User: The target is a bacterial Rrf2 family transcriptional regulator: MRLSKKTEYALRALMYASRFPEGTTFQIRDLAERNGIPKKFLELILLELKNAGMLSSRRGVGGGYLLARRPDSIRSSEIVEVFEGPMAARDRQKGSGRTEKEGASPAVSRLVEEASGAAAAVFSRSTLADLVREEDDATQRRRSNMMYFI

The starting design is a 92-residue minibinder: HVSVNIEELEELLEELENAESVDELFNLAWDRGLYEEKYEEMEEEGADEDELREIRRILRDGVRAMRRFIRRNEDEFENNPSTLRYLERVMR

Predicted complex (target, then binder):
């Protein structure tokens, strides 16, 4: 399964946002620089996340973006579905029609549906807080391994 | 101290001119956006004016290539308004 660039960077943007103290804003420029994201694209990504209720913005001097919901209340599936659409429920429109009927194997279709459901279940179990914790654990392991080799 | 590899940027322009799908165009536009930001940093640092002019020319030609692709593939963008919005942002 492959996520679009929009989705990948949306996840990373929210992970970045979740590291700030509650109510603390961050600037789009800082996020873009840290992650190698074209600022113009990141502006649209953050706007879509705001419209989905995951970010808020504040105007004025010292304004910026901030997380609108607690990281443990934002499921990874919610983030992914903003940019990729529904994952778990097979869209009958996507699998319907003449092309589906003409080329579809019932066994192959069931296999694909089962795999899609498993992927959706993984995203639904995982929260933004879980992703941040996992990222921190992985970073700590790399630093510990470097220490042993010095 | 920021720099741009002109040869790499010209290769990107060629890929933009020869893009065969909306997804390919989007990924190339993403990469072009990163080069544009490097160009802006070079401009702020006072980089060589001839070098800046050459980079700016290639970036501008990239915009023209993207517009040509969009014009020739209007039907595909009617079903992809989100992607078109992203592309229009970088073509301004």
């Amino acid at each position: 399964m492959r996520l679009s660039k929009k989705t990948e960077y949306a996840l990373r943007a929210l992970m970045y946002a979740s590291r700030f103290p509650e109510g603390t804003t961050f600037q789009i420029r800082d996020l873009a620089e840290r992650n190698g994201i074209p600022k113009k694209f990141l502006e649209l990504i953050l706007l879509e996340l705001k419209n989905a209720g995951m970010l808020s913005s504040r105007r004025g001097v010292g304004g910026g973006y901030l997380l609108a919901r607690r990281p443990d209340s934002i499921r990874s599936s919610e983030i992914v579905e903003v940019f990729e659409g529904p994952m778990a429920a097979r869209d009958r429109q996507k699998g319907s029609g003449r092309t589906e009927k003409e080329g579809a194997s019932p066994a192959v279709s069931r296999l694909v549906e089962e795999a899609s459901g498993a992927a959706a279940a993984v995203f639904s179990r995982s929260t933004l807080a879980d992703l941040v914790r996992e990222e921190d654990d992985a970073t700590q392991r790399r630093r510990s391994n470097m220490m042993y080799f010095i | 101290h920021v720099s741009v590899n002109i040869e790499e940027l010209e290769e990107l322009l060629e890929e933009l001119e020869n893009a065969e799908s909306v997804d390919e165009l989007f990924n190339l536009a993403w990469d072009r956006g990163l080069y544009e930001e490097k160009y802006e940093e070079m401009e702020e640092e006072g980089a060589d004016e001839d070098e800046l002019r050459e980079i700016r020319r290639i970036l501008r030609d990239g915009v023209r290539a993207m517009r040509r692709f969009i014009r020739r593939n209007e039907d595909e963008f009617e079903n992809n308004p989100s992607t078109l919005r992203y592309l229009e942002r970088v073509m301004r």

Where do they meet?

Advisor: Binder helices 2 and 4 cover a hydrophobic target patch of Ile37, Pro38, Phe41, Leu44 and Ile45. Around it lie the target's Tyr9, Lys5, Lys6, Lys39, Lys40, Glu43 and Glu48. The structures, and the binding verdicts drawn from them, are computed rather than measured.

User: Do W30F, G33S, L34E and R89I together help or hurt?

Advisor: They hurt predicted binding badly. Binder Trp30 originally rests against the target's Lys5, Tyr9, Ile37, Pro38 and Phe41, whereas the mutant has no reliable placement. No single substitution can take the blame.

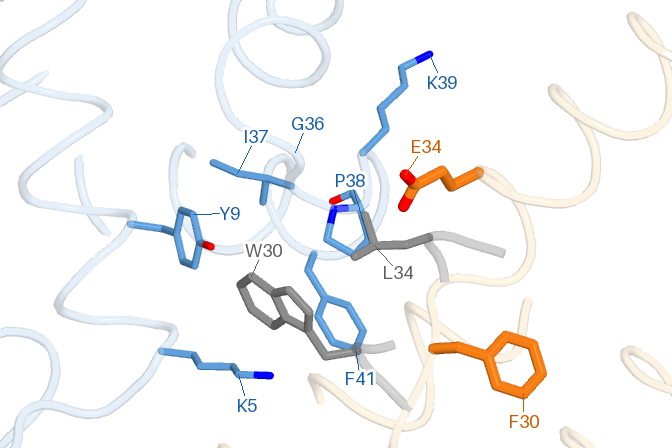
W30F and L34E laid onto the earlier pose near target Tyr9, Pro38 and Phe41, with old side chains gray, new ones orange and target residues blue. Each close-up shows one of several predicted models, with close polar atoms joined by dashes; only those that persist from model to model count as bonds in the text.

User: Do F26L and R89K make a better binder?

Advisor: No, a far worse one in the prediction. Binder Phe26 contacts target Lys6 and Phe41, and binder Arg89 forms a salt bridge with target Glu43. With both replaced, the docking becomes uncertain.

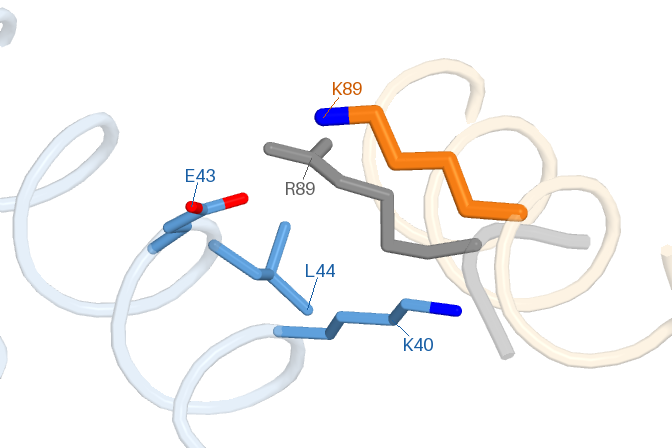
R89K beside target Lys40, Glu43 and Leu44.

User: After L34S, how well does it bind?

Advisor: Less well, according to the prediction. Leu34, on binder helix 2, covers target Ile37 and Pro38. Serine may be too small and polar for that job, though its own contacts are uncertain.

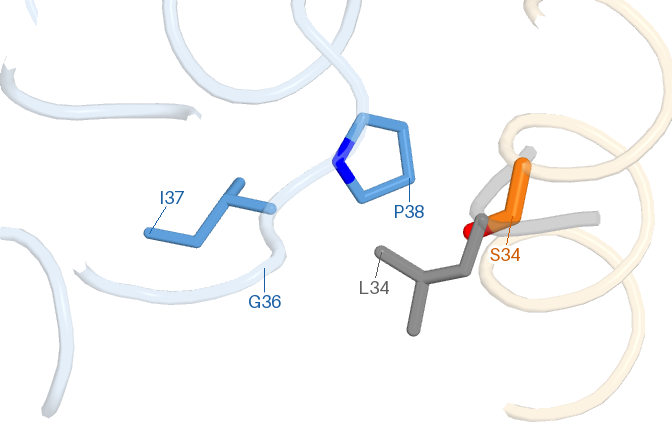
L34S beside target Gly36, Ile37 and Pro38.

User: Suppose L34H were introduced instead. What would happen?

Advisor: Binding is expected to weaken, again without a dependable pose. Histidine restores bulk but remains polar, suggesting that target Ile37 and Pro38 prefer a hydrophobic neighbour.

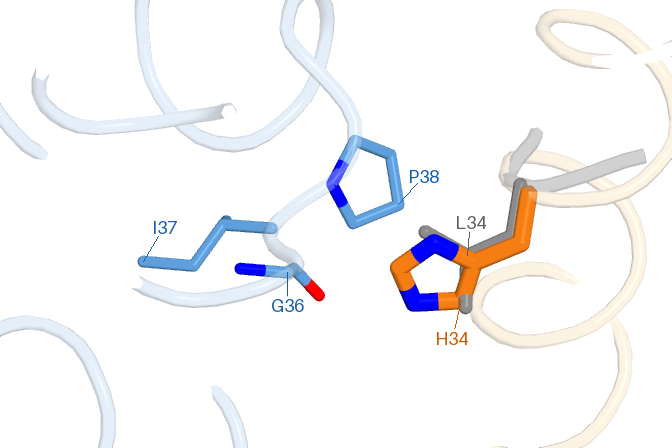
L34H beside target Gly36, Ile37 and Pro38.

User: Compared with the best design so far, does F26I improve binding?

Advisor: No, predicted binding declines sharply, and no convincing pose remains. Isoleucine is still hydrophobic, so the flat ring of binder Phe26 may be what suits target Lys6 and Phe41.

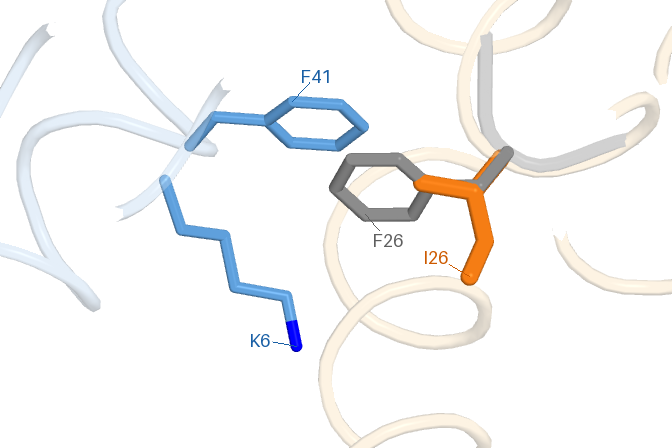
F26I laid onto the earlier pose near target Lys6 and Phe41.

User: Is the mutant with N27Y, W30H, R89K and V90Y better than the best design so far?

Advisor: No, it is modelled as a much poorer binder. The original residues touch target Lys5, Pro38 and Phe41, among others. With four changes and no trustworthy placement, the cause stays open.

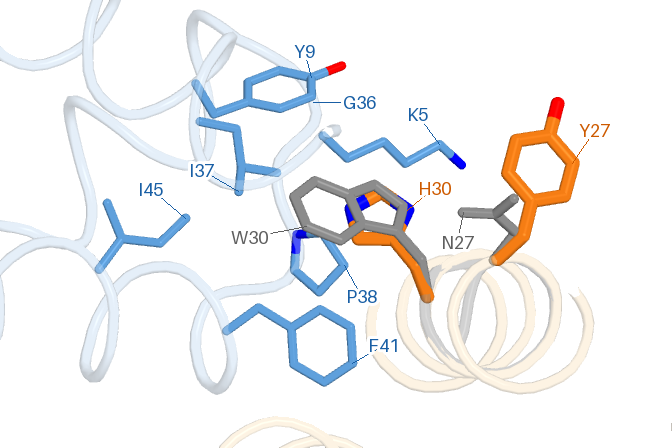
W30H and N27Y laid onto the earlier pose near target Lys5, Tyr9 and Phe41.

User: Does R89K alone help or hurt?

Advisor: Neither, by prediction. At this helix 4 position, lysine keeps arginine's contacts with target Lys40, Glu43 and Leu44, including the salt bridge. That points to F26L as the likely problem in the earlier pair.

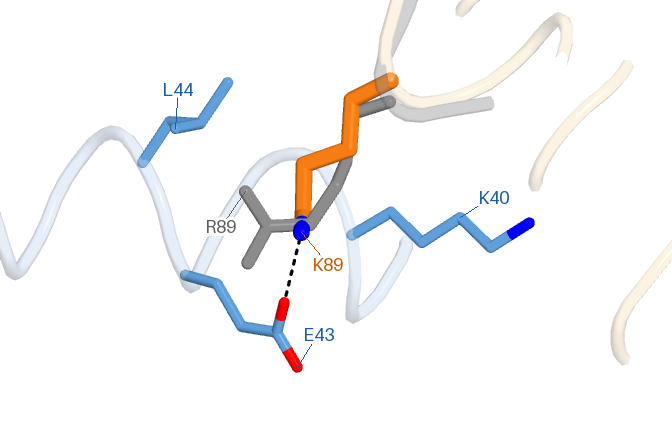
R89K beside target Lys40, Glu43 and Leu44.

User: Does R89Y make a better binder?

Advisor: Yes, a far better one in the prediction, and it is carried forward. Tyrosine touches the same three target residues, trading the salt bridge to Glu43 for a hydrogen bond, while binder Glu37 gains packing against target Lys39. The ring plausibly covers target Leu44 better and avoids a positive charge beside target Lys40.

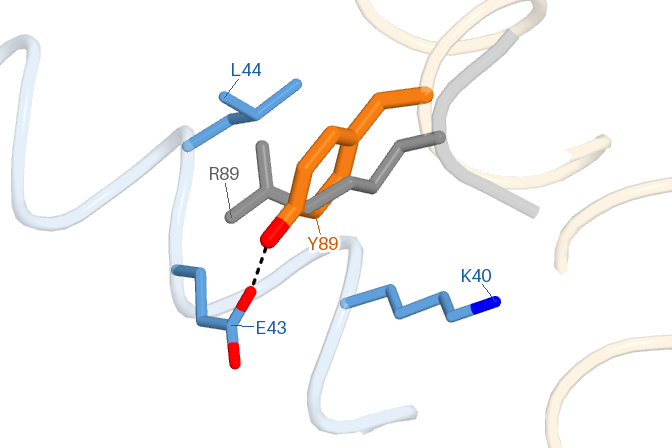
R89Y beside target Lys40, Glu43 and Leu44.

User: After D31H and E36V, how well does that design bind?

Advisor: It is expected to bind less well. Binder Asp31 and Glu36, on helix 2, only graze target Lys5 and Lys40, and their replacements make no lasting contact. Binder Leu34 also loses target Ile37. Removing two acids may reduce attraction to this lysine-rich surface.

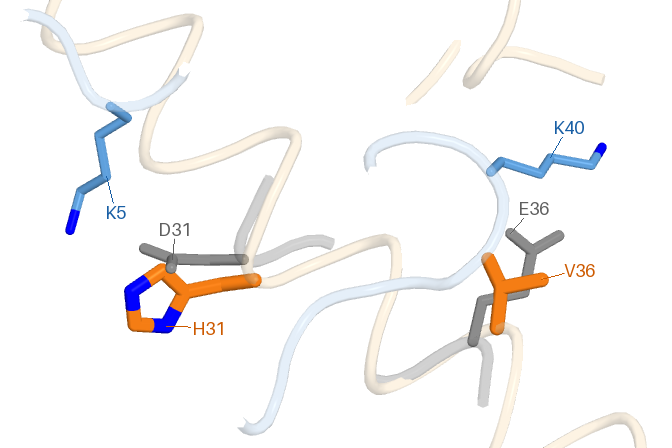
E36V and D31H near target Lys40 and Lys5.

User: Suppose E37K were introduced. What would happen?

Advisor: Predicted binding would weaken greatly. Binder Glu37 lies against target Pro38 and engages both the backbone and the charged side chain of target Lys39. The mutant cannot be placed reliably, plausibly because the two lysines repel.

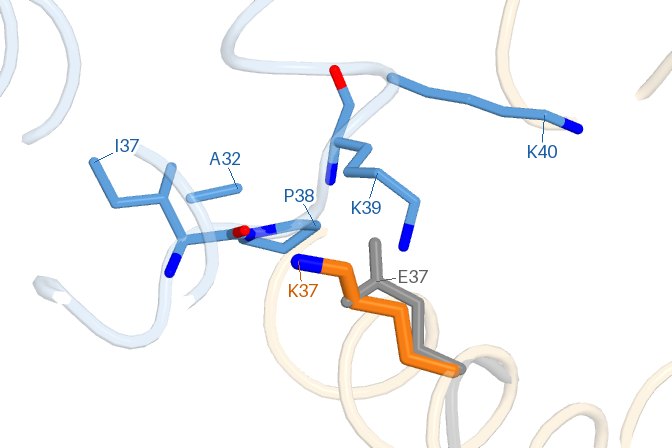
E37K laid onto the earlier pose near target Pro38, Lys39 and Lys40.

User: Does T83Y improve on the best design so far?

Advisor: No, computed binding declines. Thr83, on binder helix 4, hydrogen-bonds to target Lys6, whereas tyrosine leans against target Ser4 and Lys6. Binder Phe26 and Trp30 gain contacts, but packing on target Ile37 and Lys39 is lost, so the larger ring may shift the binder.

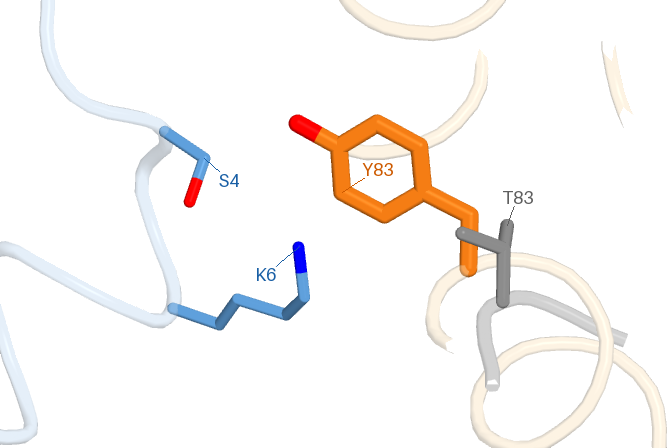
T83Y beside target Ser4 and Lys6.

User: Is the mutant with N27W, A29W, Y86M and R92A a better binder?

Advisor: No, it is predicted to be far poorer, with no clear docking. Binder Tyr86 reaches from helix 4 to target Lys6, Phe41, Leu44 and Ile45, and hydrogen-bonds to target Glu48. Methionine lacks its ring and hydroxyl, but the other substitutions could also be responsible.

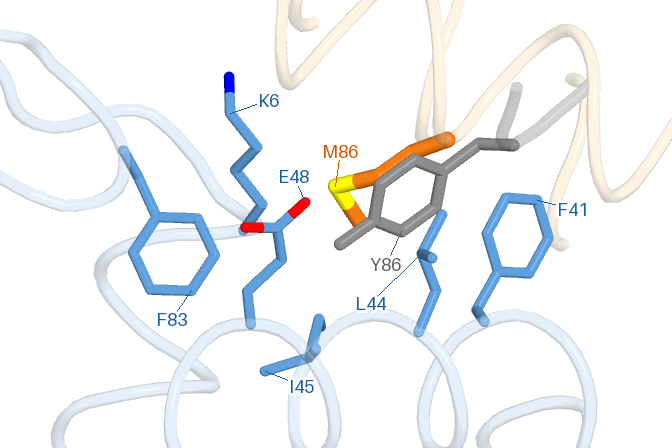
Y86M among target Lys6, Phe41, Leu44, Ile45 and Glu48.

User: Do N27W and Y89H help or hurt?

Advisor: They hurt modelled binding. Binder residue 27 still touches target Lys5. Binder His89 keeps the hydrogen bond to target Glu43 but stops packing against it. The smaller ring may cover too little, although its effect is not isolated.

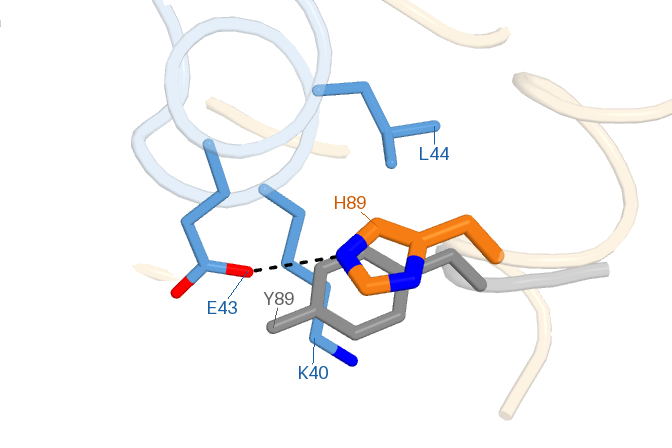
Y89H beside target Lys40, Glu43 and Leu44.

User: Do E41R and E74R make a better binder?

Advisor: Yes, predicted binding improves, and both are kept. Neither original glutamate has a steady target contact. Arg41, on binder helix 2, just brushes target Glu33, while Arg74, on helix 3, finds no partner. Binder Leu34 gains target Gly36. Attraction to Glu33 may contribute, but the contacts explain little.

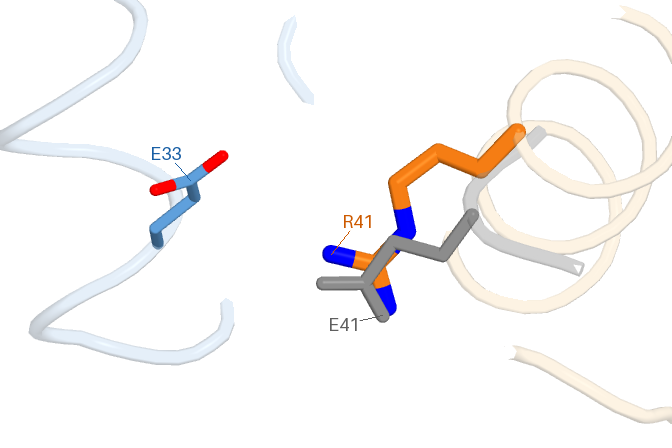
E41R near target Glu33.

User: After W30Y, how well does it bind?

Advisor: Far less well, by prediction. Tyrosine adds a hydrogen bond to the backbone of target Gly36 but gives up tryptophan's contacts with target Lys5 and Phe41. Although binder Glu36 gains a salt bridge, binder Arg85 loses its own to target Glu48, and binder Leu34 slips off target Gly36 and Ile37. The losses apparently outweigh the gains.

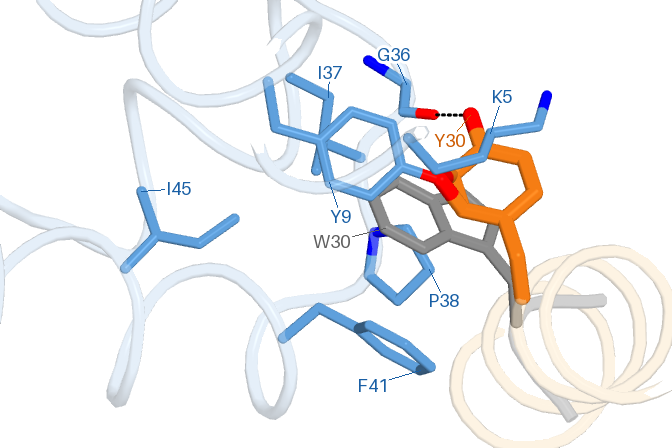
W30Y among target Lys5, Tyr9, Gly36 and Phe41.

User: Suppose N27D, W30T, E37D and N80A were introduced. What would happen?

Advisor: Binding is expected to improve, and all four are carried forward. Binder Thr30 covers less than tryptophan, but keeps target Phe41 and adds a hydrogen bond to target Tyr9. Binder Asp27 stays against target Lys5, where its charge may help, and binder Asp37 retains the backbone hydrogen bond to target Lys39. Binder loop residue 80 has no steady contact either way. Salt bridges also form from binder Glu36 and Glu44 to target Lys40 and Arg29, respectively. The credit belongs to the set.

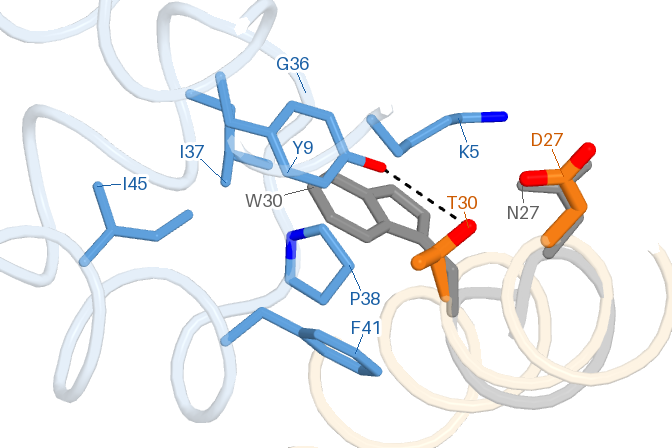
W30T and N27D near target Lys5, Tyr9 and Phe41.

User: Compared with the best design so far, does E44Y improve binding?

Advisor: No, predicted binding is on a par, so binder Glu44 stays. Tyrosine loses the salt bridge from helix 2 to target Arg29 and makes no lasting contact, suggesting that this bridge contributes little.

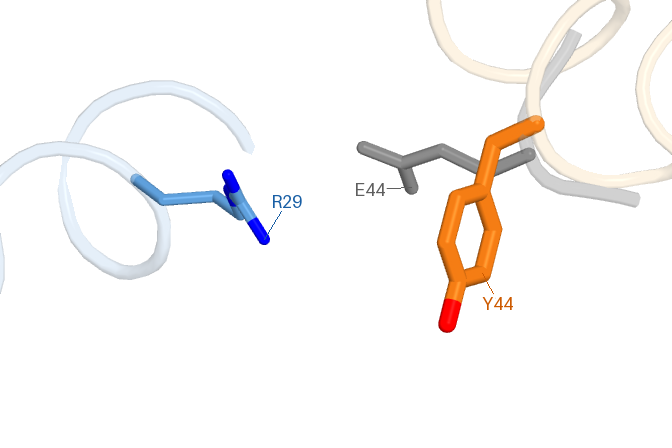
E44Y near target Arg29.

User: Which design is best overall?

Advisor: The one carrying N27D, W30T, E37D, E41R, E74R, N80A and R89Y, which has a confidently modelled interface and is predicted to bind far better than the start: HVSVNIEELEELLEELENAESVDELFDLATDRGLYEDKYERMEEEGADEDELREIRRILRDGVRAMRRFIRRNRDEFENAPSTLRYLEYVMR

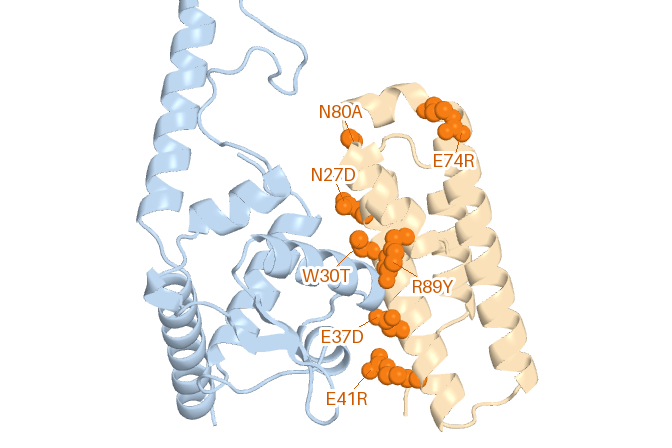
The final complex, with the target pale blue, the binder pale orange and side chains that differ from the start as orange spheres.

User: What does this target want from a binder?

Advisor: The predictions favor aromatic and hydrophobic cover over its nonpolar patch: binder Phe26 on target Phe41, binder Tyr89 on target Leu44, and binder Leu34 on target Ile37 and Pro38. Binder Tyr86 and Val90 share that surface, though neither is changed alone. At binder position 30, tryptophan works, as does threonine with its accompanying substitutions. Both touch target Phe41, which tyrosine there does not.

Around the patch, they favor acids at binder positions 36 and 37, and perhaps 27, facing the target's lysines, plus a small hydrogen-bonding residue at 83. Arginines at binder positions 41 and 74 are favored as a pair. The binder choices they disfavor are aliphatic residues at 26, tyrosine at 30 or 83, polar residues at 34, and positive charge at 37 or 89.